# Mutations in an antibody Fv designed against an NTR domain

The target is the NTR domain of human WAP, Kazal, immunoglobulin, Kunitz and NTR domain-containing protein 2.

Target sequence: CRACKPRQKLVTSFCRSDFVILGRVSELTEEPDSGRALVTVDEVLKDEKMGLKFLGQEPLEVTLLHVDWACPCPNVTVSEMPLIIMGEVDGGMAMLRPDSFVGASSARRVRKLREVMHKKTC

Starting Fv, with VH and VL each numbered sequentially: VH: EVQLVESGAEVKKPGSSVKVSCKASGGSFSESLISWVRQAPGQGLEWMGRILPLFDNLRYAQKFQGRVTITADESTSTAYMELSSLRSEDTAVYYCARRDGDYSGTYFQYWGQGTTVTVSS VL: QSALTQPASVSGSLGQSVTISCTGTSSFKLKKTYVSWYQQHPGKAPNLMIYDSTRLSGVSNRFSGSKSGNTASLTISGLQAEDEADYYCSSYKARVGYVFGGGTKLTVL

The predicted pose of the binder on its target:
Amino acid sequence: CRACKPRQKLVTSFCRSDFVILGRVSELTEEPDSGRALVTVDEVLKDEKMGLKFLGQEPLEVTLLHVDWACPCPNVTVSEMPLIIMGEVDGGMAMLRPDSFVGASSARRVRKLREVMHKKTC
Amino acid sequence: EVQLVESGAEVKKPGSSVKVSCKASGGSFSESLISWVRQAPGQGLEWMGRILPLFDNLRYAQKFQGRVTITADESTSTAYMELSSLRSEDTAVYYCARRDGDYSGTYFQYWGQGTTVTVSS
Amino acid sequence: QSALTQPASVSGSLGQSVTISCTGTSSFKLKKTYVSWYQQHPGKAPNLMIYDSTRLSGVSNRFSGSKSGNTASLTISGLQAEDEADYYCSSYKARVGYVFGGGTKLTVL
């Protein structure tokens, strides 16, 4: 397997995505050519289509599109590891493509994204 | 002063549908989470589904998937729950329940008075 | 069959304390969830009493909630006649949604 590579870098992915959250994957269900993940949402950095900040402690169900389970991308596993997850909304459903940004939630990355949000530099 | 006022009692035949309304006042209707919870006679509470009107963000309990439809009309601040293919087991009081965005967690602060739906053959 | 188990009934005398339990299952653990408690008098809608991730205020301090392991507890001290009601715990189960316990009828003797 090759390492999963998002189509765009951190800031570009943030600007082009419909939602961006900090979260942890609590469940993962494999399906033929797709998957579903349940994400405990720790923080919403961007969301103009789902109203996640009003849903309280509900986990977000995310559909993983076009997944090759022999070599899955994005590489999502059940873990307490906090992640930055960026994706699209279609028909009210959160979705990730193989090239969607999923990465470790470092203080540096989060701070950079907060600067982009505050300065509105998209 | 959030208030939730539900529509009146209904008597239905098996196989038909019922649509219960829940008119909300106070707060921001579009940013509130509206749930439907039912209670059969002598039984406990059973969650059916919920909507966030702002984006029509819906979730249904799996038991009711395919039979329940929840909608919201922002212009009248009214949520609706329609349950189809009614059976005698659907005889219950149907409550709407509301959580405003100022609270986190898995609870509902405000409840309607309940709508009694009786399904009899 | 609720995933949250409560005793069917509890009783206590005026002025005493009672505790109502709410226990999850192996597949529905309460350790990382918020648990709420509702009071329901006959013919009335449920009334929110407690949520335990943040200490509830505005409800009589005779009512308190706690959680230890896979069991949440509602304790009512200084029992009064009006406390006679049904009590429900509630939480959120992943992929299922909002879940209520089966309810506990409190009788005040």

Every structure and every outcome described here comes from prediction rather than measurement.

## 1. VH L52S and VL Y92H/Y98N

In the starting design, VH L52 lies against target G51, F54 and L55. VL Y92 contacts target E58 and P59, and VL Y98 hydrogen-bonds to the same glutamate. The triple mutant ranks far lower, with no reliable binding mode. Shrinking these side chains together probably removes needed packing, although their individual effects cannot be separated. The starting design remains the running best.

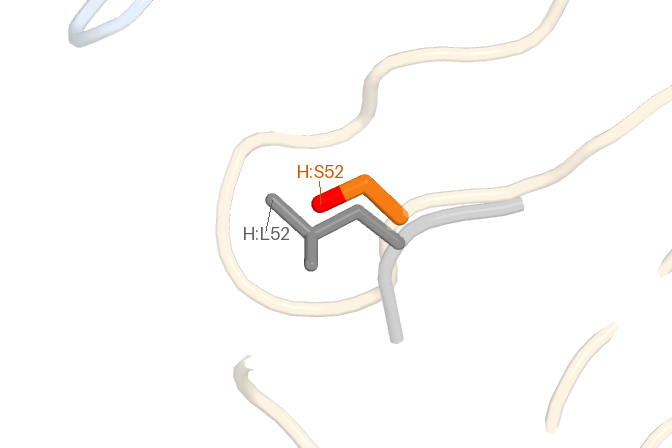
VH L52S, with no target residue near enough to draw; close-ups show old side chains in gray, new ones in orange and target residues in blue. These views use one predicted model apiece and draw its polar contacts as dashes; a bond that most other predictions lack is treated as absent in the text.

## 2. VL K32R

VL K32 forms a salt bridge with target E80. With arginine here, the design scores about level with the running best, and the mutation is not kept. Arginine preserves the bridge and packs against target E80, but also approaches the positive target R24, so added contact and repulsion may cancel.

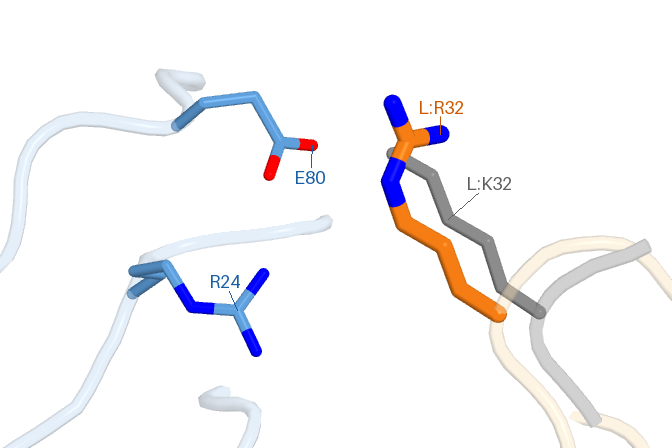
VL K32R beside target R24 and E80.

## 3. VH E31I/R99F and VL R95Q/Y98L

VH E31 rests on target F54, whose backbone accepts a hydrogen bond from VH R99. VL R95 forms salt bridges with target E27 and E61, and VL Y98 hydrogen-bonds to target E58. The calculation strongly disfavors the combination and cannot place it with confidence. Losing several polar interactions at once is a plausible cause, and the running best stands.

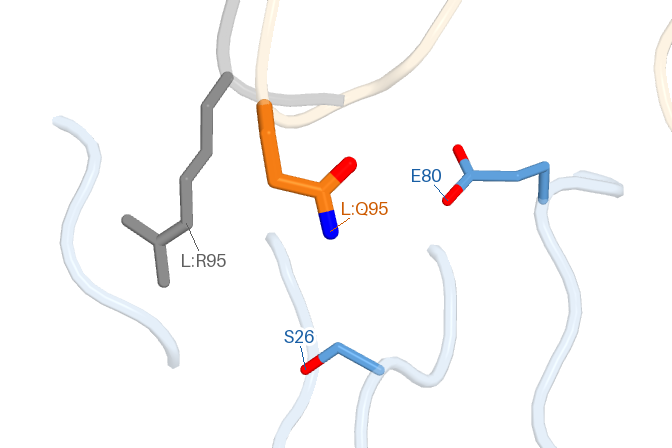
VL R95Q with target S26 and E80.

## 4. VH E31Y/F55Y/R99Y and VL Y34R

VH E31 and R99 both engage target F54, VH F55 covers target E48 through G51, and VL Y34 touches target Q57. This variant scores far below the running best and is dropped. Its placement is too uncertain to interpret, though the added tyrosines may crowd the target's short helix and the preceding loop.

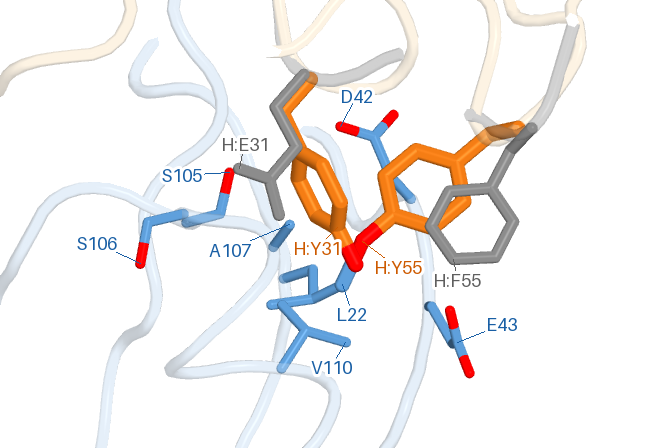
VH E31Y/F55Y with target residues including L22, D42, E43 and V110.

## 5. VH F55I

This trial changes only VH F55, whose ring lies along target E48, K49, M50 and G51. Isoleucine ranks far lower, gives no dependable pose and is discarded. Hydrophobic character alone appears insufficient: a side chain that branches next to the backbone may fit poorly where the flat ring lies.

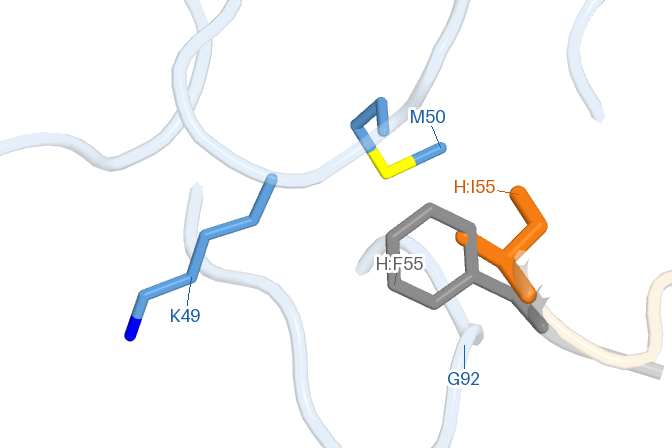
VH F55I with target K49, M50 and G92.

## 6. VH F55W

Tryptophan now replaces the VH F55 ring that covers target E48 through G51. The mutation is strongly disfavored by the calculation, so phenylalanine stays. No trustworthy contacts emerge, but the larger indole may be too bulky for the space beside this target loop.

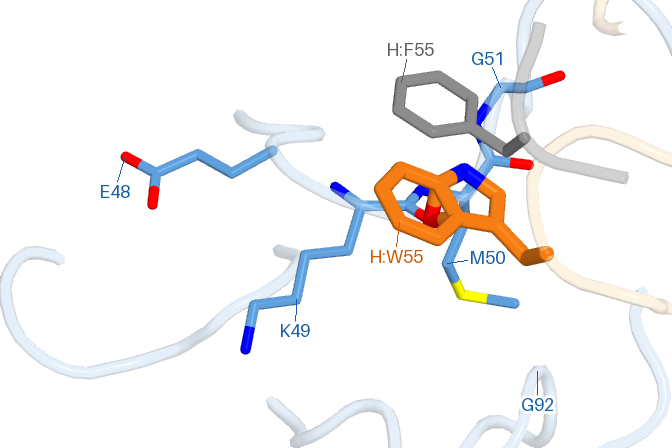
VH F55W with target E48 through G51 and G92.

## 7. VH D100N and VL A94H/R95F

VH D100 has no persistent target contact, and VL A94 only grazes target E27, L38 and P59. VL R95 pairs with target E27 and E61 and touches L38, but sits near the like-charged target R36. The variant ranks far higher and becomes the running best.

The pose shifts. VL F95 lies across target R36, L38, E61, V62 and M93, while VL H94 packs against target L38 and E61. Both hydrogen-bond to target E61, the phenylalanine through its backbone. VH L33 and R99 gain contacts with target L55, whereas the salt bridges from VH R50 to target E58 and from VL K32 to target E80 disappear. Aromatic packing on the target's strands, with relief of charge repulsion, probably outweighs the lost ion pairs, although no single mutation can take the credit.

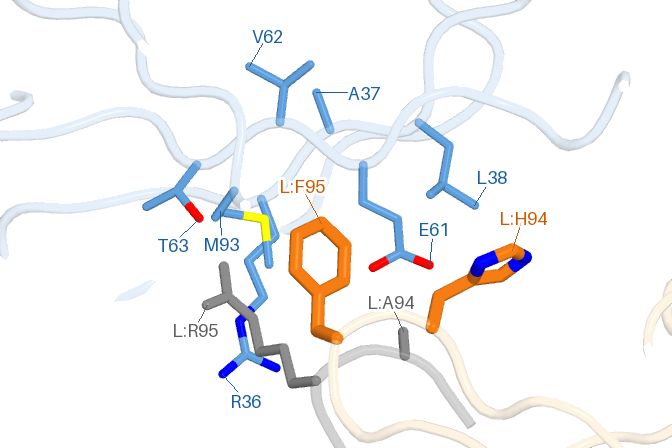
VL A94H/R95F with target R36 through L38, E61 through T63 and M93.

## 8. VL K32R

In the shifted pose, VL K32 only brushes target E27. Arginine leaves the ranking essentially unchanged and is not carried forward. It forms a salt bridge with target E27, but among other changes VH R99 loses its hydrogen bond to the target L55 backbone. These gains and losses may balance.

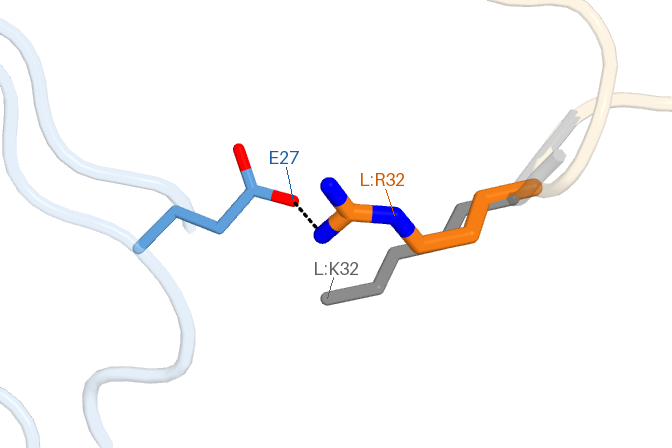
VL K32R beside target E27.

## 9. VH N57T/R99T and VL F95W

VH N57 and R99 hydrogen-bond to the backbones of target M50 and L55, respectively, while VL F95 covers the target's strands. The mutant scores far below the running best, lacks a credible pose and is set aside. The threonines may be too short to reach those backbone groups, and tryptophan may overfill the strand site.

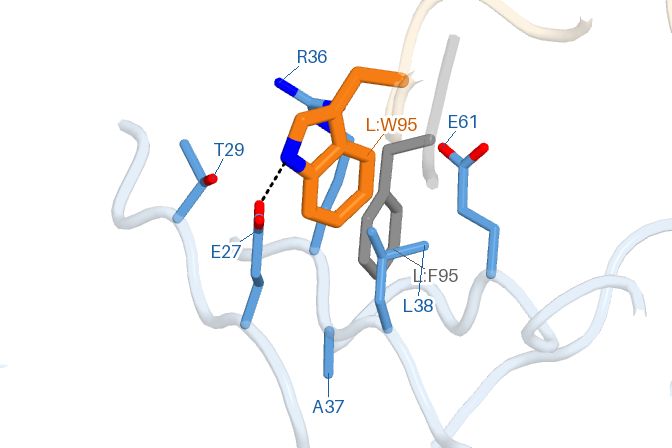
VL F95W with target residues including R36, A37, L38 and E61.

## 10. VH E31F/F55P/N57Y and VL Y92M

VH E31 and F55 both touch target F54, and VH F55 also covers target E48 through G51. VH N57 hydrogen-bonds to the target M50 backbone, and VL Y92 to target E61. The calculation heavily disfavors this set and finds no convincing pose, leaving the running best unchanged. Proline may distort CDR-H2, and both hydrogen bonds are probably lost.

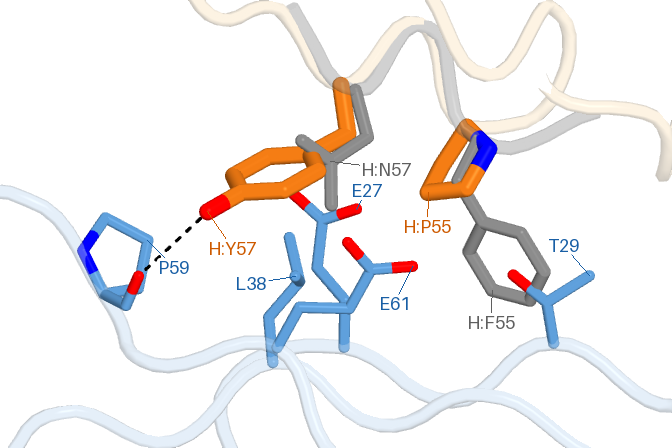
VH F55P/N57Y with target E27, T29, L38, P59 and E61.

## 11. VH N57E/T106N and VL Y92H

VH N57 bonds to the target M50 backbone, VH T106 rests against target E58, and VL Y92 engages target E61. Ranking far lower, the variant is not retained, and its contacts are uncertain. Glutamate cannot donate a hydrogen bond as asparagine can, and histidine has less reach than tyrosine; either difference could contribute.

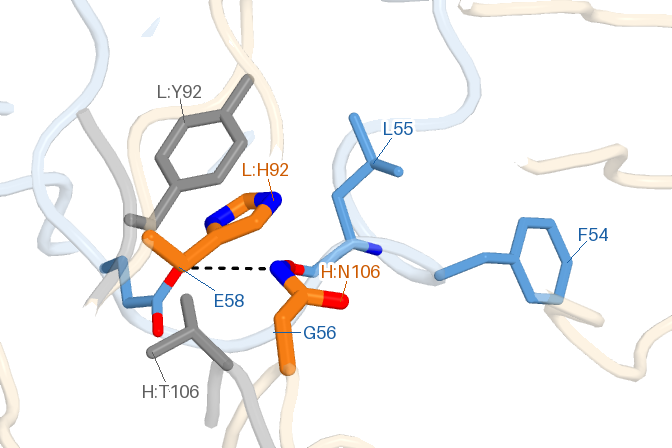
VH T106N and VL Y92H with target F54, L55, G56 and E58.

## 12. VH N57L/R99K/T106S

VH N57 and R99 hold the target backbone at M50 and L55, and VH T106 contacts target E58. The result scores below the running best, which is retained. VH L57 now touches target G92, while VH K99 and S106 only skim target F54 and E58. VH Y103 gains contacts with the target helix, but VH L33 and L52 lose their packing on target L55. The missing backbone hydrogen bonds and leucine contacts likely outweigh the gains.

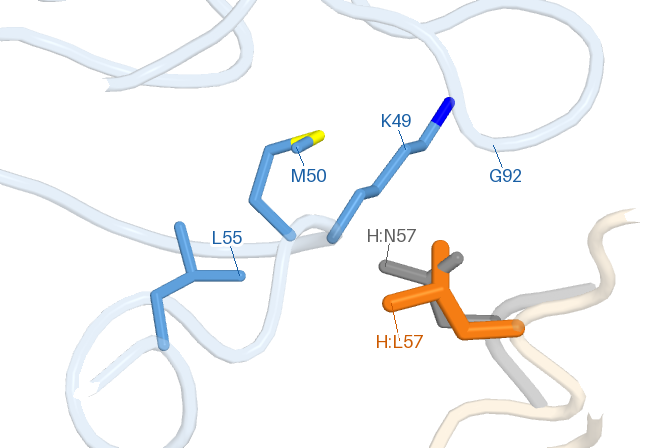
VH N57L with target K49, M50, L55 and G92.

## 13. VH F55D

Aspartate replaces VH F55, which contacts target E48 through G51 and F54. The design ranks far lower, has no reliable placement and is dropped. A negative charge here may be costly to shield from water and may also repel target E48.

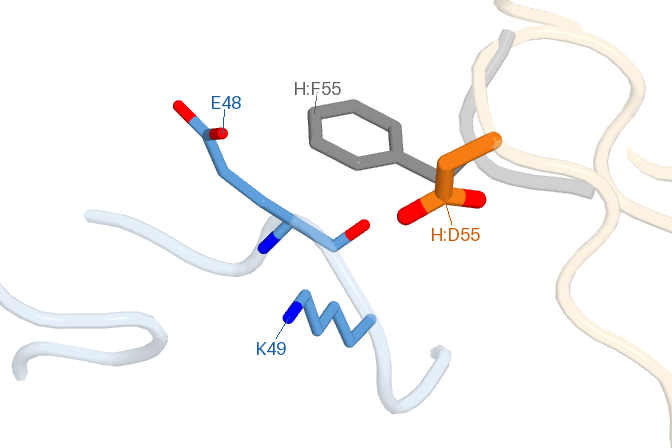
VH F55D with target E48 and K49.

## 14. VH L54I/F55A/D56G/T106Y

VH L54 and F55 both touch target F54, with VH F55 also spanning target E48 through G51. VH D56 has no lasting contact, and VH T106 meets target E58. The combination is slightly favored by the calculation and becomes the running best.

VH I54 and Y106 keep their predecessors' partners, while VH A55 touches only target M50. VH N57 gains packing on target M50, as does VL H94 on target P59. The ring at VH 55 is therefore dispensable in this context, perhaps because a small side chain beside a flexible glycine lets CDR-H2 settle against the target. Alanine is not tested alone, so the other mutations may instead be compensating for it.

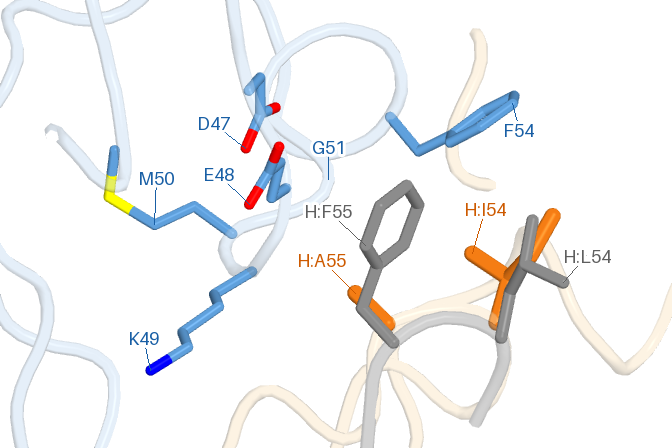
VH L54I/F55A with target D47 through G51 and F54.

## 15. VH D102Q

VH D102, in CDR-H3, makes no consistent contact with the target. The glutamine variant scores above the running best and replaces it. VH Q102 has no steady partner either, so its own contacts do not explain the result. Nearby, VH G105 gains a backbone-to-backbone hydrogen bond with target G56, and VH Y106 moves its packing from target E58 to Q57. VH N57 also reaches target G92. Removing the charge may help indirectly by changing how CDR-H3 sits.

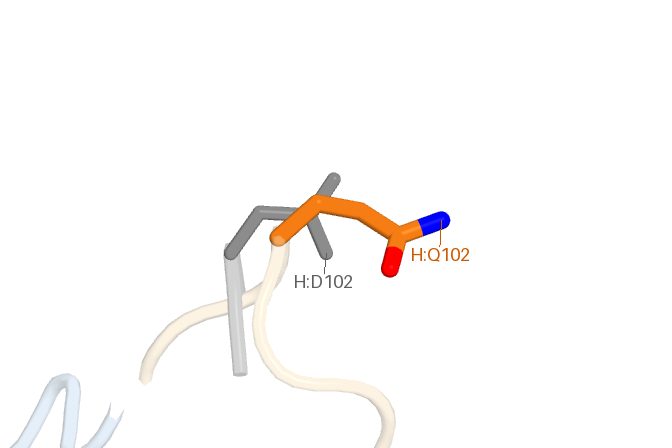
VH D102Q, with no target residue near enough to draw.

## The final design and what the target favors

The overall best is the design from trial 15, which ranks far higher than the start. It carries VH L54I/F55A/D56G/D100N/D102Q/T106Y and VL A94H/R95F, and its interface is predicted with confidence.

Final sequence: VH: EVQLVESGAEVKKPGSSVKVSCKASGGSFSESLISWVRQAPGQGLEWMGRILPIAGNLRYAQKFQGRVTITADESTSTAYMELSSLRSEDTAVYYCARRNGQYSGYYFQYWGQGTTVTVSS VL: QSALTQPASVSGSLGQSVTISCTGTSSFKLKKTYVSWYQQHPGKAPNLMIYDSTRLSGVSNRFSGSKSGNTASLTISGLQAEDEADYYCSSYKHFVGYVFGGGTKLTVL

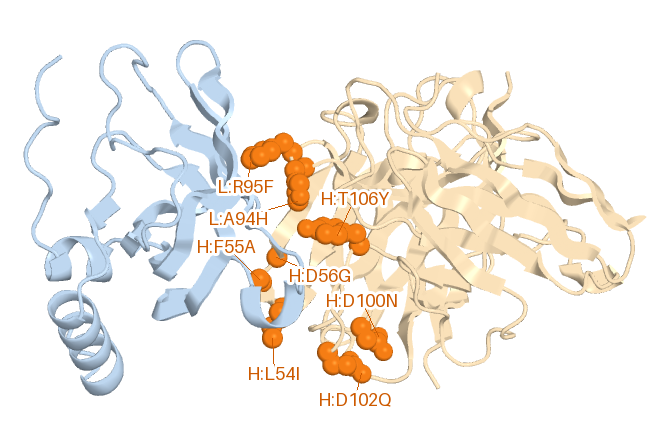
The final complex, with the target pale blue, the binder pale orange and side chains that differ from the start as orange spheres.

On the target's strands, the predictions favor aromatic side chains at VL 94 and 95, here histidine and phenylalanine introduced together, covering the surface around target L38, E61 and M93. Target E61 also receives hydrogen bonds from CDR-L3, including one from VL Y92, and forms a salt bridge with VH R59.

Around target F54 and L55, they favor aliphatic packing from VH L33, L52 and I54, flanked by side chains able to hydrogen-bond to the target backbone, VH N57 and R99. Every variant that replaces VH N57, VH R99, VL Y92 or VL Y98 ranks lower, though always alongside other mutations. The target loop from G56 to E58 is met by the small VH S104 and G105 and by the tyrosines VH Y106 and VL Y98, with neutral glutamine preferred to aspartate at nearby VH 102.

The predictions argue against isoleucine, tryptophan or aspartate at VH 55, where phenylalanine is accommodated, as is alanine with its accompanying mutations. They show no benefit from arginine at VL 32. Overall, they appear to favor well-fitted packing and backbone hydrogen bonds over additional salt bridges.